The starting design was a 112-residue nanobody (VHH) with no settled position on its target, the protein component of ribonuclease P from Gammaproteobacteria. Every structure and outcome described here was predicted by computer, and none was tested experimentally.

Target sequence: MTASNPSQALLRRTAGFPRLKRLTKAKDFGRVFANPTRSSDRYFTALSHPNTGNTARLGLTVSRRIARNAVDRNRLKRLVREVFRCQQDLPLLDFVVLANKAAPAAENRVLRDSLQRHFDILVARMD

Starting nanobody sequence: EVQLVESGGGLVQAGGSLRLSCVASGITDKDDIMAWYRQPPGNERDWVATIYLDITFYADSVKGRFTVSRDNAKNTLYLQMNSLEPEDTATYYCWDLNEQIWGQGTLVTVSS

The two are predicted to dock like this:
Amino acid sequence: MTASNPSQALLRRTAGFPRLKRLTKAKDFGRVFANPTRSSDRYFTALSHPNTGNTARLGLTVSRRIARNAVDRNRLKRLVREVFRCQQDLPLLDFVVLANKAAPAAENRVLRDSLQRHFDILVARMD
Amino acid sequence: EVQLVESGGGLVQAGGSLRLSCVASGITDKDDIMAWYRQPPGNERDWVATIYLDITFYADSVKGRFTVSRDNAKNTLYLQMNSLEPEDTATYYCWDLNEQIWGQGTLVTVSS
């Protein structure tokens, strides 16, 4: 069988964590906010901006005001990272995802659907 | 039906200071995110600063001179502008990310 079998594809997906780039610099956040492409619902506000690097990047923030317990914040962060990691062929965009008030109480399926919709919209609007 | 009203704009000499306010009304939840943008005459709107709950972001051109802050109890966003330069001349707008609405703007003119 060929080298492009499902096992190799799965390994690339599960190893996608090392390819996940996080936005950590105030300057990079500022570039996303300067002229954002945006998609928002009651669960998340997602922003994007083209970057000059070699990969899509993700910045995310979950305020203590909306999720006081670390477990709840980590759940939301994990869901955002999971959906981001599973996107295929992302353009060279920096994304910022801000959790909104309704997110902590919502079920994971609802949150994943919301995030998927936001990523789809942001990719479609990159022009 | 959220409405944003900016105030505090005016004429100021280079090196001076102004404080802008943006009052949000019609919001029942007080955790909205607010950003400042500015539109120089004949140009596009540029991002200036964002505050998300208690995190702030600034455009490079204003960092160190402008400070964004928020009073959640009053639904008011502030922009303290220090060391103003003629290049800061613009109409300043506040923006609610969740409702995707703009205020009507307040004009800041910085003379040399």

Residues are numbered sequentially along each chain, rather than by an antibody numbering scheme. Each mutant was made from the running best, initially the starting design, and compared with it. All mutations were in the binder.

The Q100N mutant's predicted grip on the target was no tighter or looser than before. The mutation shortened an amide side chain in CDR3 by one carbon. The new asparagine only grazed target R38, and it was not retained.

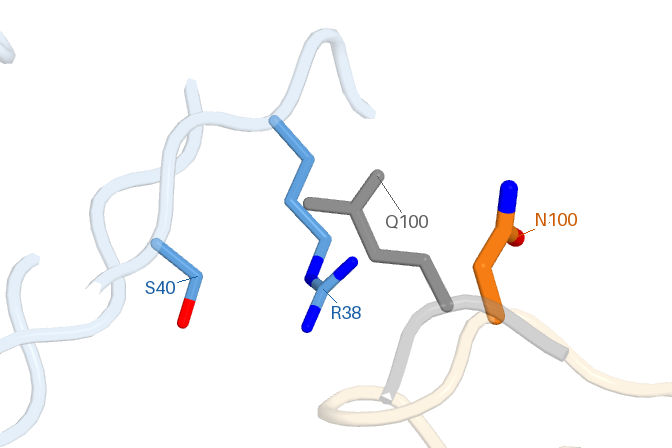
Q100N near target R38 and S40, with the old side chain in gray, the new one in orange and target residues in blue. Dashes in these pictures mark polar contacts in a single prediction; only those that persist from model to model count as bonds in the text.

For F57W, in CDR2, computed binding was unchanged relative to the running best. The larger ring lay against target A26, F29 and G30 and made a hydrogen bond to the backbone of A26. These contacts brought no overall advantage, so phenylalanine stayed.

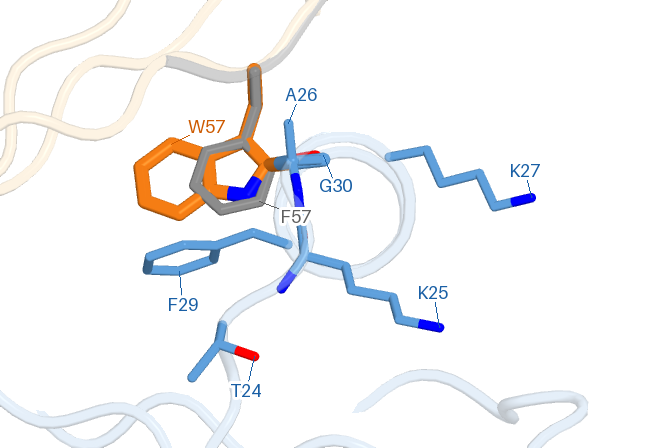
F57W near target A26, F29 and G30, with the old binder laid onto the new pose.

With I33V, the binder was predicted to hold the target about as firmly as before. Removing a methyl group from this CDR1 side chain left the nanobody without a reliable pose, and the mutation was set aside.

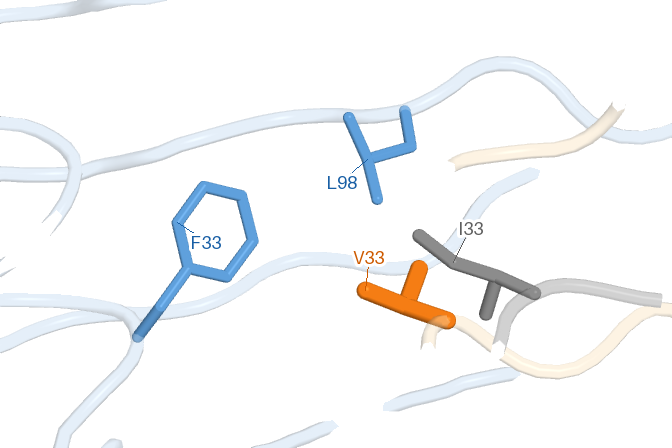
I33V with target F33 and L98.

Introduced into the running best, T50S produced no net change in modelled binding. Serine kept the hydroxyl group at this CDR2 position and gave up the methyl, but the binder's placement remained uncertain.

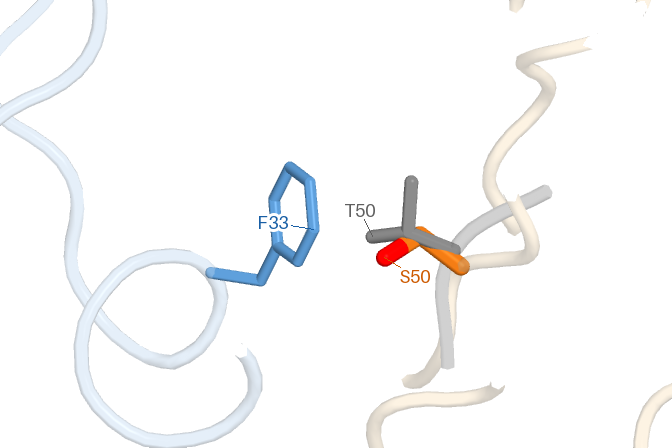
T50S with target F33.

The Q100G mutant's expected grip was also much the same. Glycine removed the CDR3 side chain altogether and allowed the backbone more freedom, yet no dependable pose emerged.

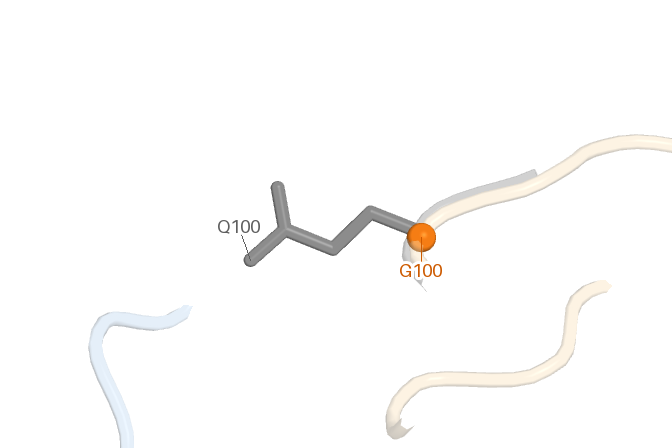
Q100G, with the old binder laid onto the new pose and no target residue close enough to draw.

For D31K, the binding prediction stayed level with the running best. The mutation turned a negative charge in CDR1 into a positive one, but the lysine found no lasting partner on the target. Aspartate was kept.

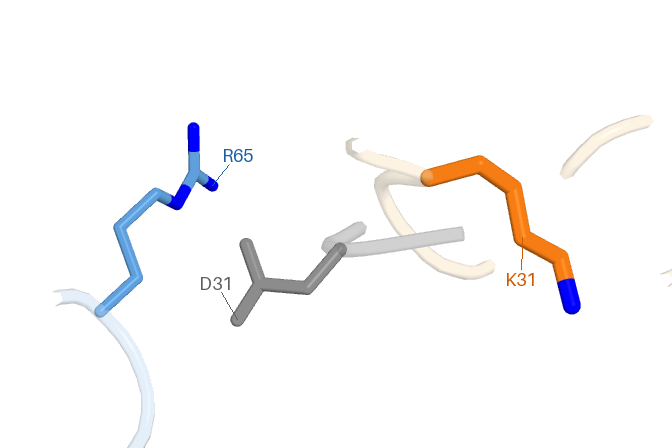
D31K with target R65.

With D54R and N98S together, the binder held the target about as firmly in the model. The first reversed a charge in CDR2, and the second shortened a polar side chain in CDR3. The nanobody still had no defined position, and neither was adopted.

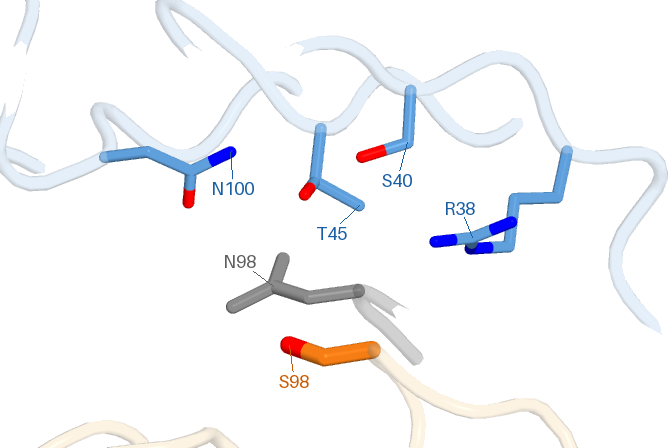
N98S with target R38, S40, T45 and N100.

Combining D29N and Y52D produced no net change in predicted binding. This pair removed a negative charge from CDR1 and put one in place of an aromatic ring in CDR2. The pose remained too uncertain to assign contacts to either.

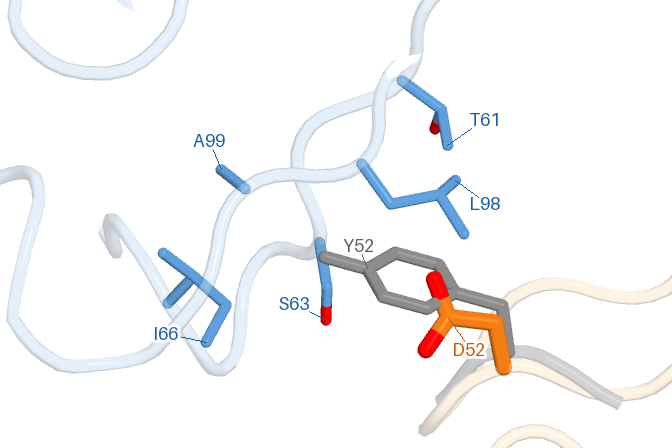
Y52D with target T61, S63, I66, L98 and A99.

The grip computed for the D29N and F57L double mutant was neither tighter nor looser. Here the same CDR1 charge removal accompanied a smaller, nonaromatic side chain in CDR2, and the binder again failed to settle.

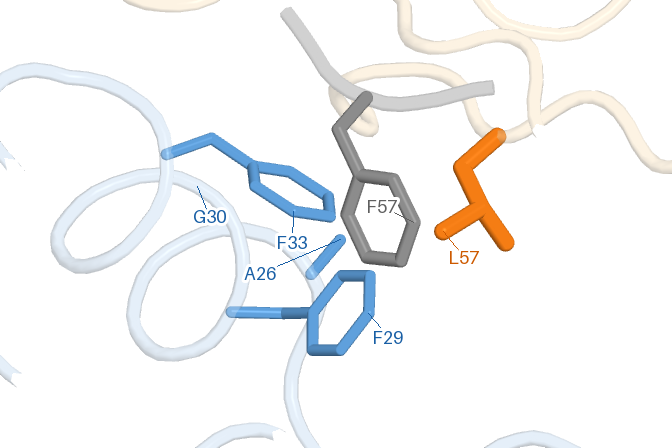
F57L with target A26, F29, G30 and F33.

For D29Q, predicted binding was likewise unchanged. A longer, neutral amide in CDR1 gave no clearer pose than the aspartate had, and the starting design remained the running best.

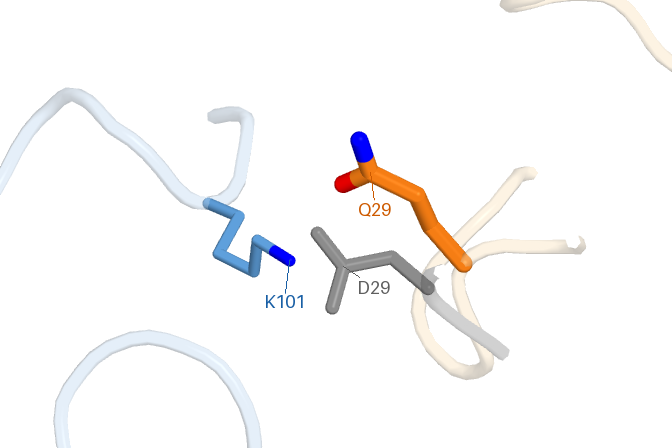
D29Q with target K101.

With Y52H, the binder was predicted to hold the target more firmly. Where the tyrosine design had lacked a defined pose, the CDR2 histidine now rested against L98, on a strand of the target. Nearby, binder L53 lay against target S63, R65 and I66, and binder F57 against target F29, F33 and T61.

Histidine is smaller than tyrosine but still offers a flat ring, which may have suited the space beside the target's leucine. Small size alone seemed insufficient, since aspartate had not helped here, although it had been tested only alongside D29N. Y52H was carried forward.

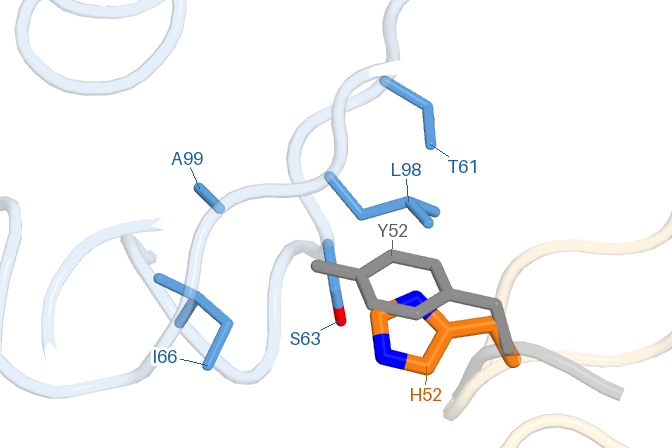
Y52H with target T61, S63, I66, L98 and A99.

Introduced into the running best, L53Y and F57W produced a gain in predicted binding. In CDR2, the tyrosine covered the same target loop residues as the leucine, S63, R65 and I66. The tryptophan kept the phenylalanine's contacts with target F29, F33 and T61 and also reached L98. Elsewhere, binder W47 met target F33, while binder D31 settled against target N100 and made a hydrogen bond to the backbone of K101.

Broader rings plausibly covered these surfaces more fully, but the credit could not be divided between them. F57W alone had made no difference in the starting design, where it sat differently. Both mutations were kept.

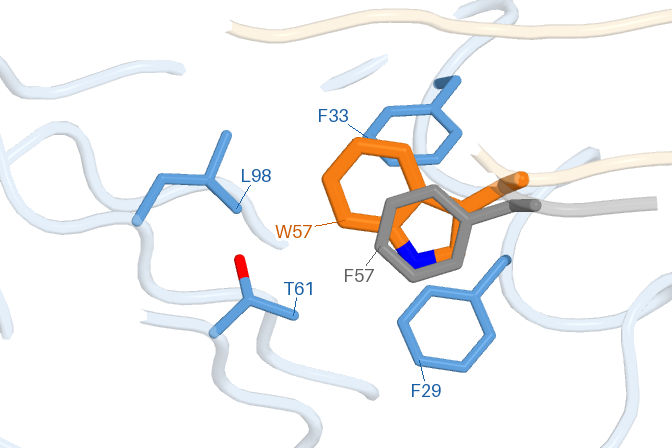
F57W with target F29, F33, T61 and L98.

The mutant carrying D31T and T50F had a looser predicted grip. In CDR1, threonine lost the aspartate's contact with target N100 and its hydrogen bond to the K101 backbone. In CDR2, phenylalanine touched target F29 as well as F33, but the surrounding interface suffered. Binder Y37 and W47 lost their contacts with target F33, and binder W57 no longer reached target L98.

The added ring may have crowded its neighbors away from the target helix, although the CDR1 loss could also have caused the decline. Both mutations were discarded.

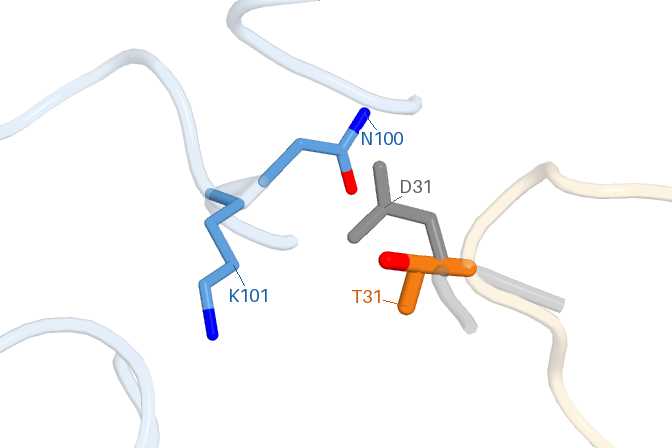
D31T with target N100 and K101.

When Q100N was made in this running best, computed binding improved. The CDR3 glutamine had made no persistent contact, whereas the shorter asparagine lay against target R38. Binder W95 gained a contact with target P36, and in CDR1 both D29 and D31 formed salt bridges with target K101.

The reach of these changes suggested a small adjustment of the whole binder. The same mutation had been neutral in the starting design, so its value apparently depended on an established pose. It was carried forward.

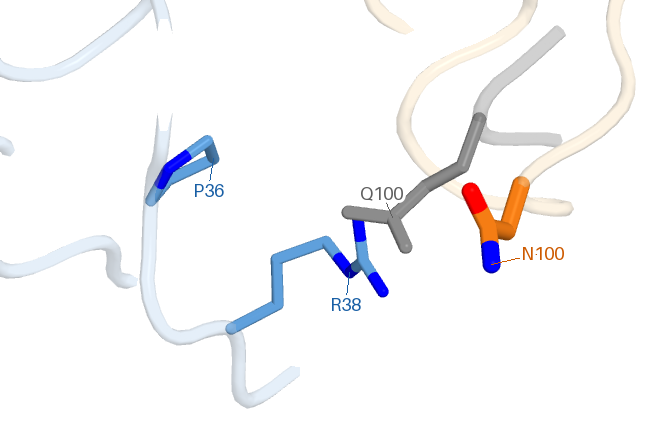
Q100N with target P36 and R38.

With Y53I, the binder held the target less firmly in the prediction. Isoleucine still touched target S63 and R65 but lost the tyrosine's contact with I66. Binder D54 gained a salt bridge to target R65, while binder D29 and D31 lost theirs to target K101. The short, branched side chain probably covered the loop less well than a ring, and tyrosine stayed.

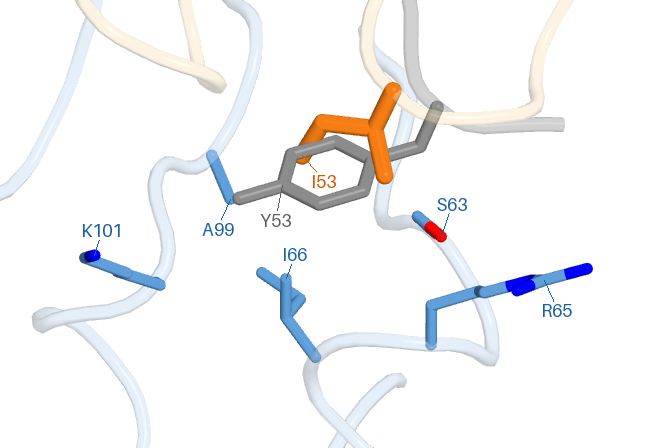
Y53I with target S63, R65, I66, A99 and K101.

Together, D31N and Y53F produced no net change in expected binding. Phenylalanine kept all three of the tyrosine's loop contacts, suggesting that the hydroxyl group was dispensable. Asparagine preserved the contact with target N100 and the hydrogen bond to the K101 backbone, but the salt bridges from binder positions 29 and 31 were lost. Unless one mutation masked the other, those charge pairs contributed little. The running best was unchanged.

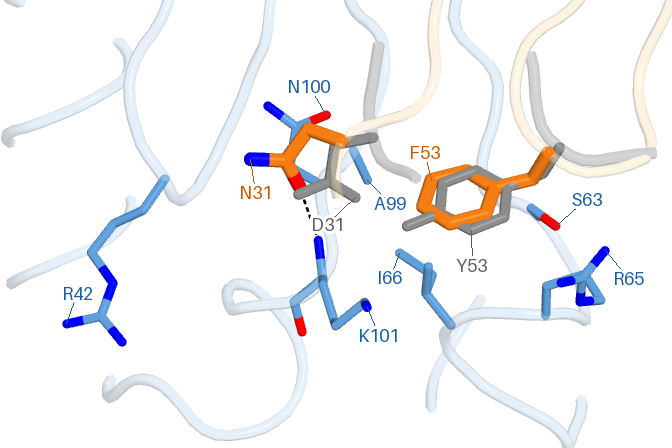
Y53F and D31N with target R42, S63, R65, I66, A99, N100 and K101.

The Y53D mutant's predicted grip was far looser than before. The aspartate made a salt bridge with target R65 and hydrogen bonds to S63 and the R65 backbone. However, it lost the tyrosine's contact with target I66, and binder D31 lost its contact with target N100 and both its bonds to K101.

An acid beside an arginine can look attractive, but a charged group pays a price for shedding water, and an exposed salt bridge often returns little. These polar bonds apparently could not replace the ring's packing and the CDR1 contacts. The mutation was rejected.

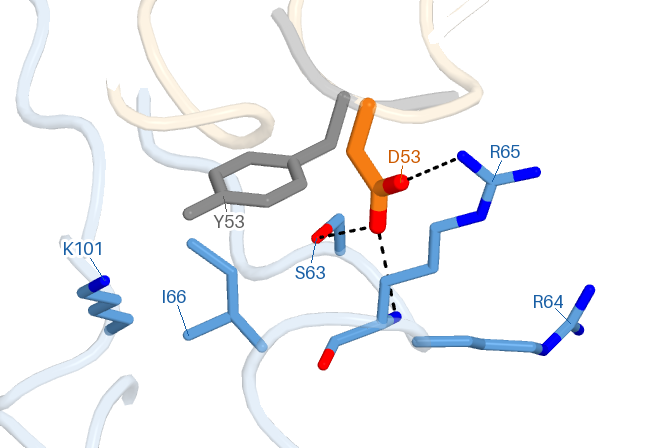
Y53D with target S63, R64, R65, I66 and K101.

For I33V, binding was predicted to improve on the running best. The CDR1 isoleucine had pressed against target T45 and L98, whereas valine only brushed them, and binder W95 gained a contact with target R38. Trimming the side chain may have let CDR3 sit closer to the target, though the contacts did not establish this. Neutral in the unsettled starting design, I33V was now kept.

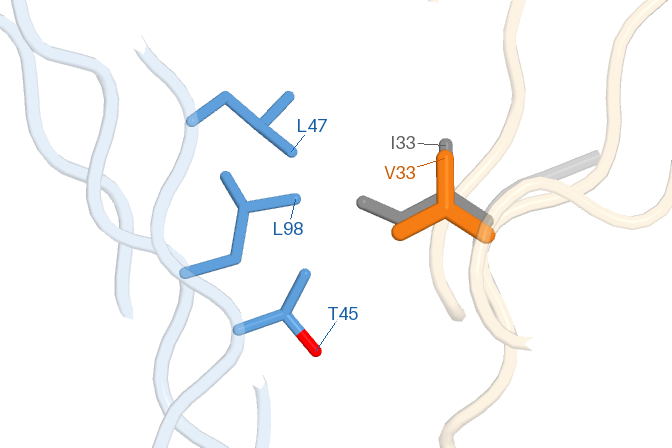
I33V with target T45, L47 and L98.

With Y53W, the modelled binder held the target just as firmly. Tryptophan kept the contacts with target S63, R65 and I66 and extended to K101. Binder N98 gained a hydrogen bond to target S40, but binder W95 lost its contact with target R38. The gains and losses seemed to cancel, and tyrosine was retained.

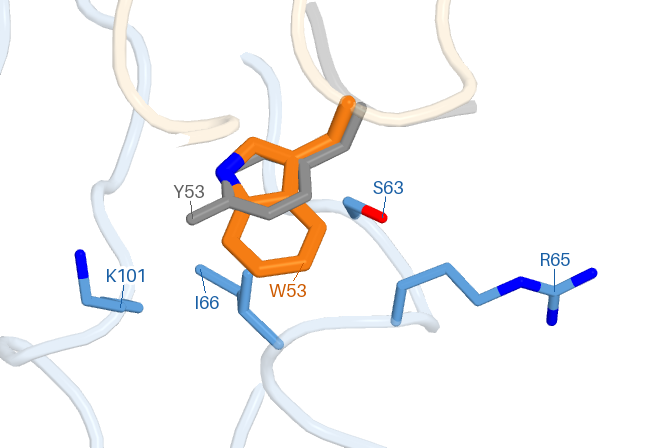
Y53W with target S63, R65, I66 and K101.

The best design overall carried I33V, Y52H, L53Y, F57W and Q100N. It had a well-defined computed interface and was predicted to bind far better than the starting design.

Final nanobody sequence: EVQLVESGGGLVQAGGSLRLSCVASGITDKDDVMAWYRQPPGNERDWVATIHYDITWYADSVKGRFTVSRDNAKNTLYLQMNSLEPEDTATYYCWDLNENIWGQGTLVTVSS

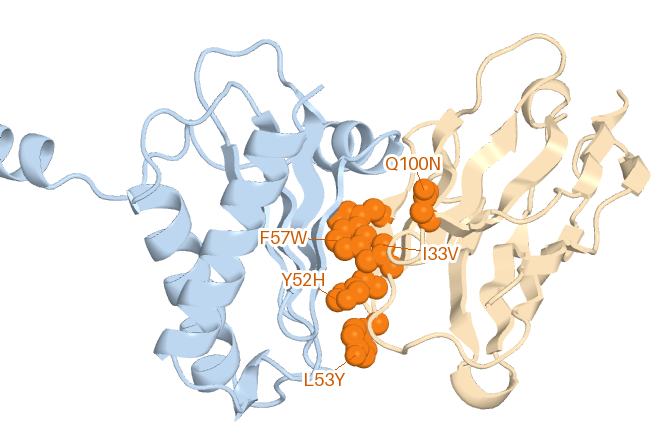
The final complex, with the target in pale blue, the binder in pale orange and the side chains that differ from the start as orange spheres.

Taken together, the predictions favored a binder that covered the target's hydrophobic residues with well-fitted rings. Binder W57 spanned target F29, F33, T61 and L98, while framework residues Y37 and W47 and the small T50 gathered around target F33. Histidine suited binder position 52, where it touched target L98 and, in the final complex, made a hydrogen bond to target N100. Position 53 favored an aromatic ring across target S63, R65 and I66, with tyrosine, tryptophan and probably phenylalanine serving about equally.

Around this core, the models favored compact side chains. Valine suited binder position 33, and asparagine at binder position 100 joined W95 and L97 against target R38. Binder position 31 accommodated aspartate or asparagine, both of which bonded to the backbone of target K101, and that bond appeared more useful than the charge.

The predictions argued against a short branched or acidic residue at binder position 53, even when a new salt bridge resulted, and against combining a bulky ring at 50 with threonine at 31. They favored side chains that fitted their own patch of the target while leaving the rest of the interface in place.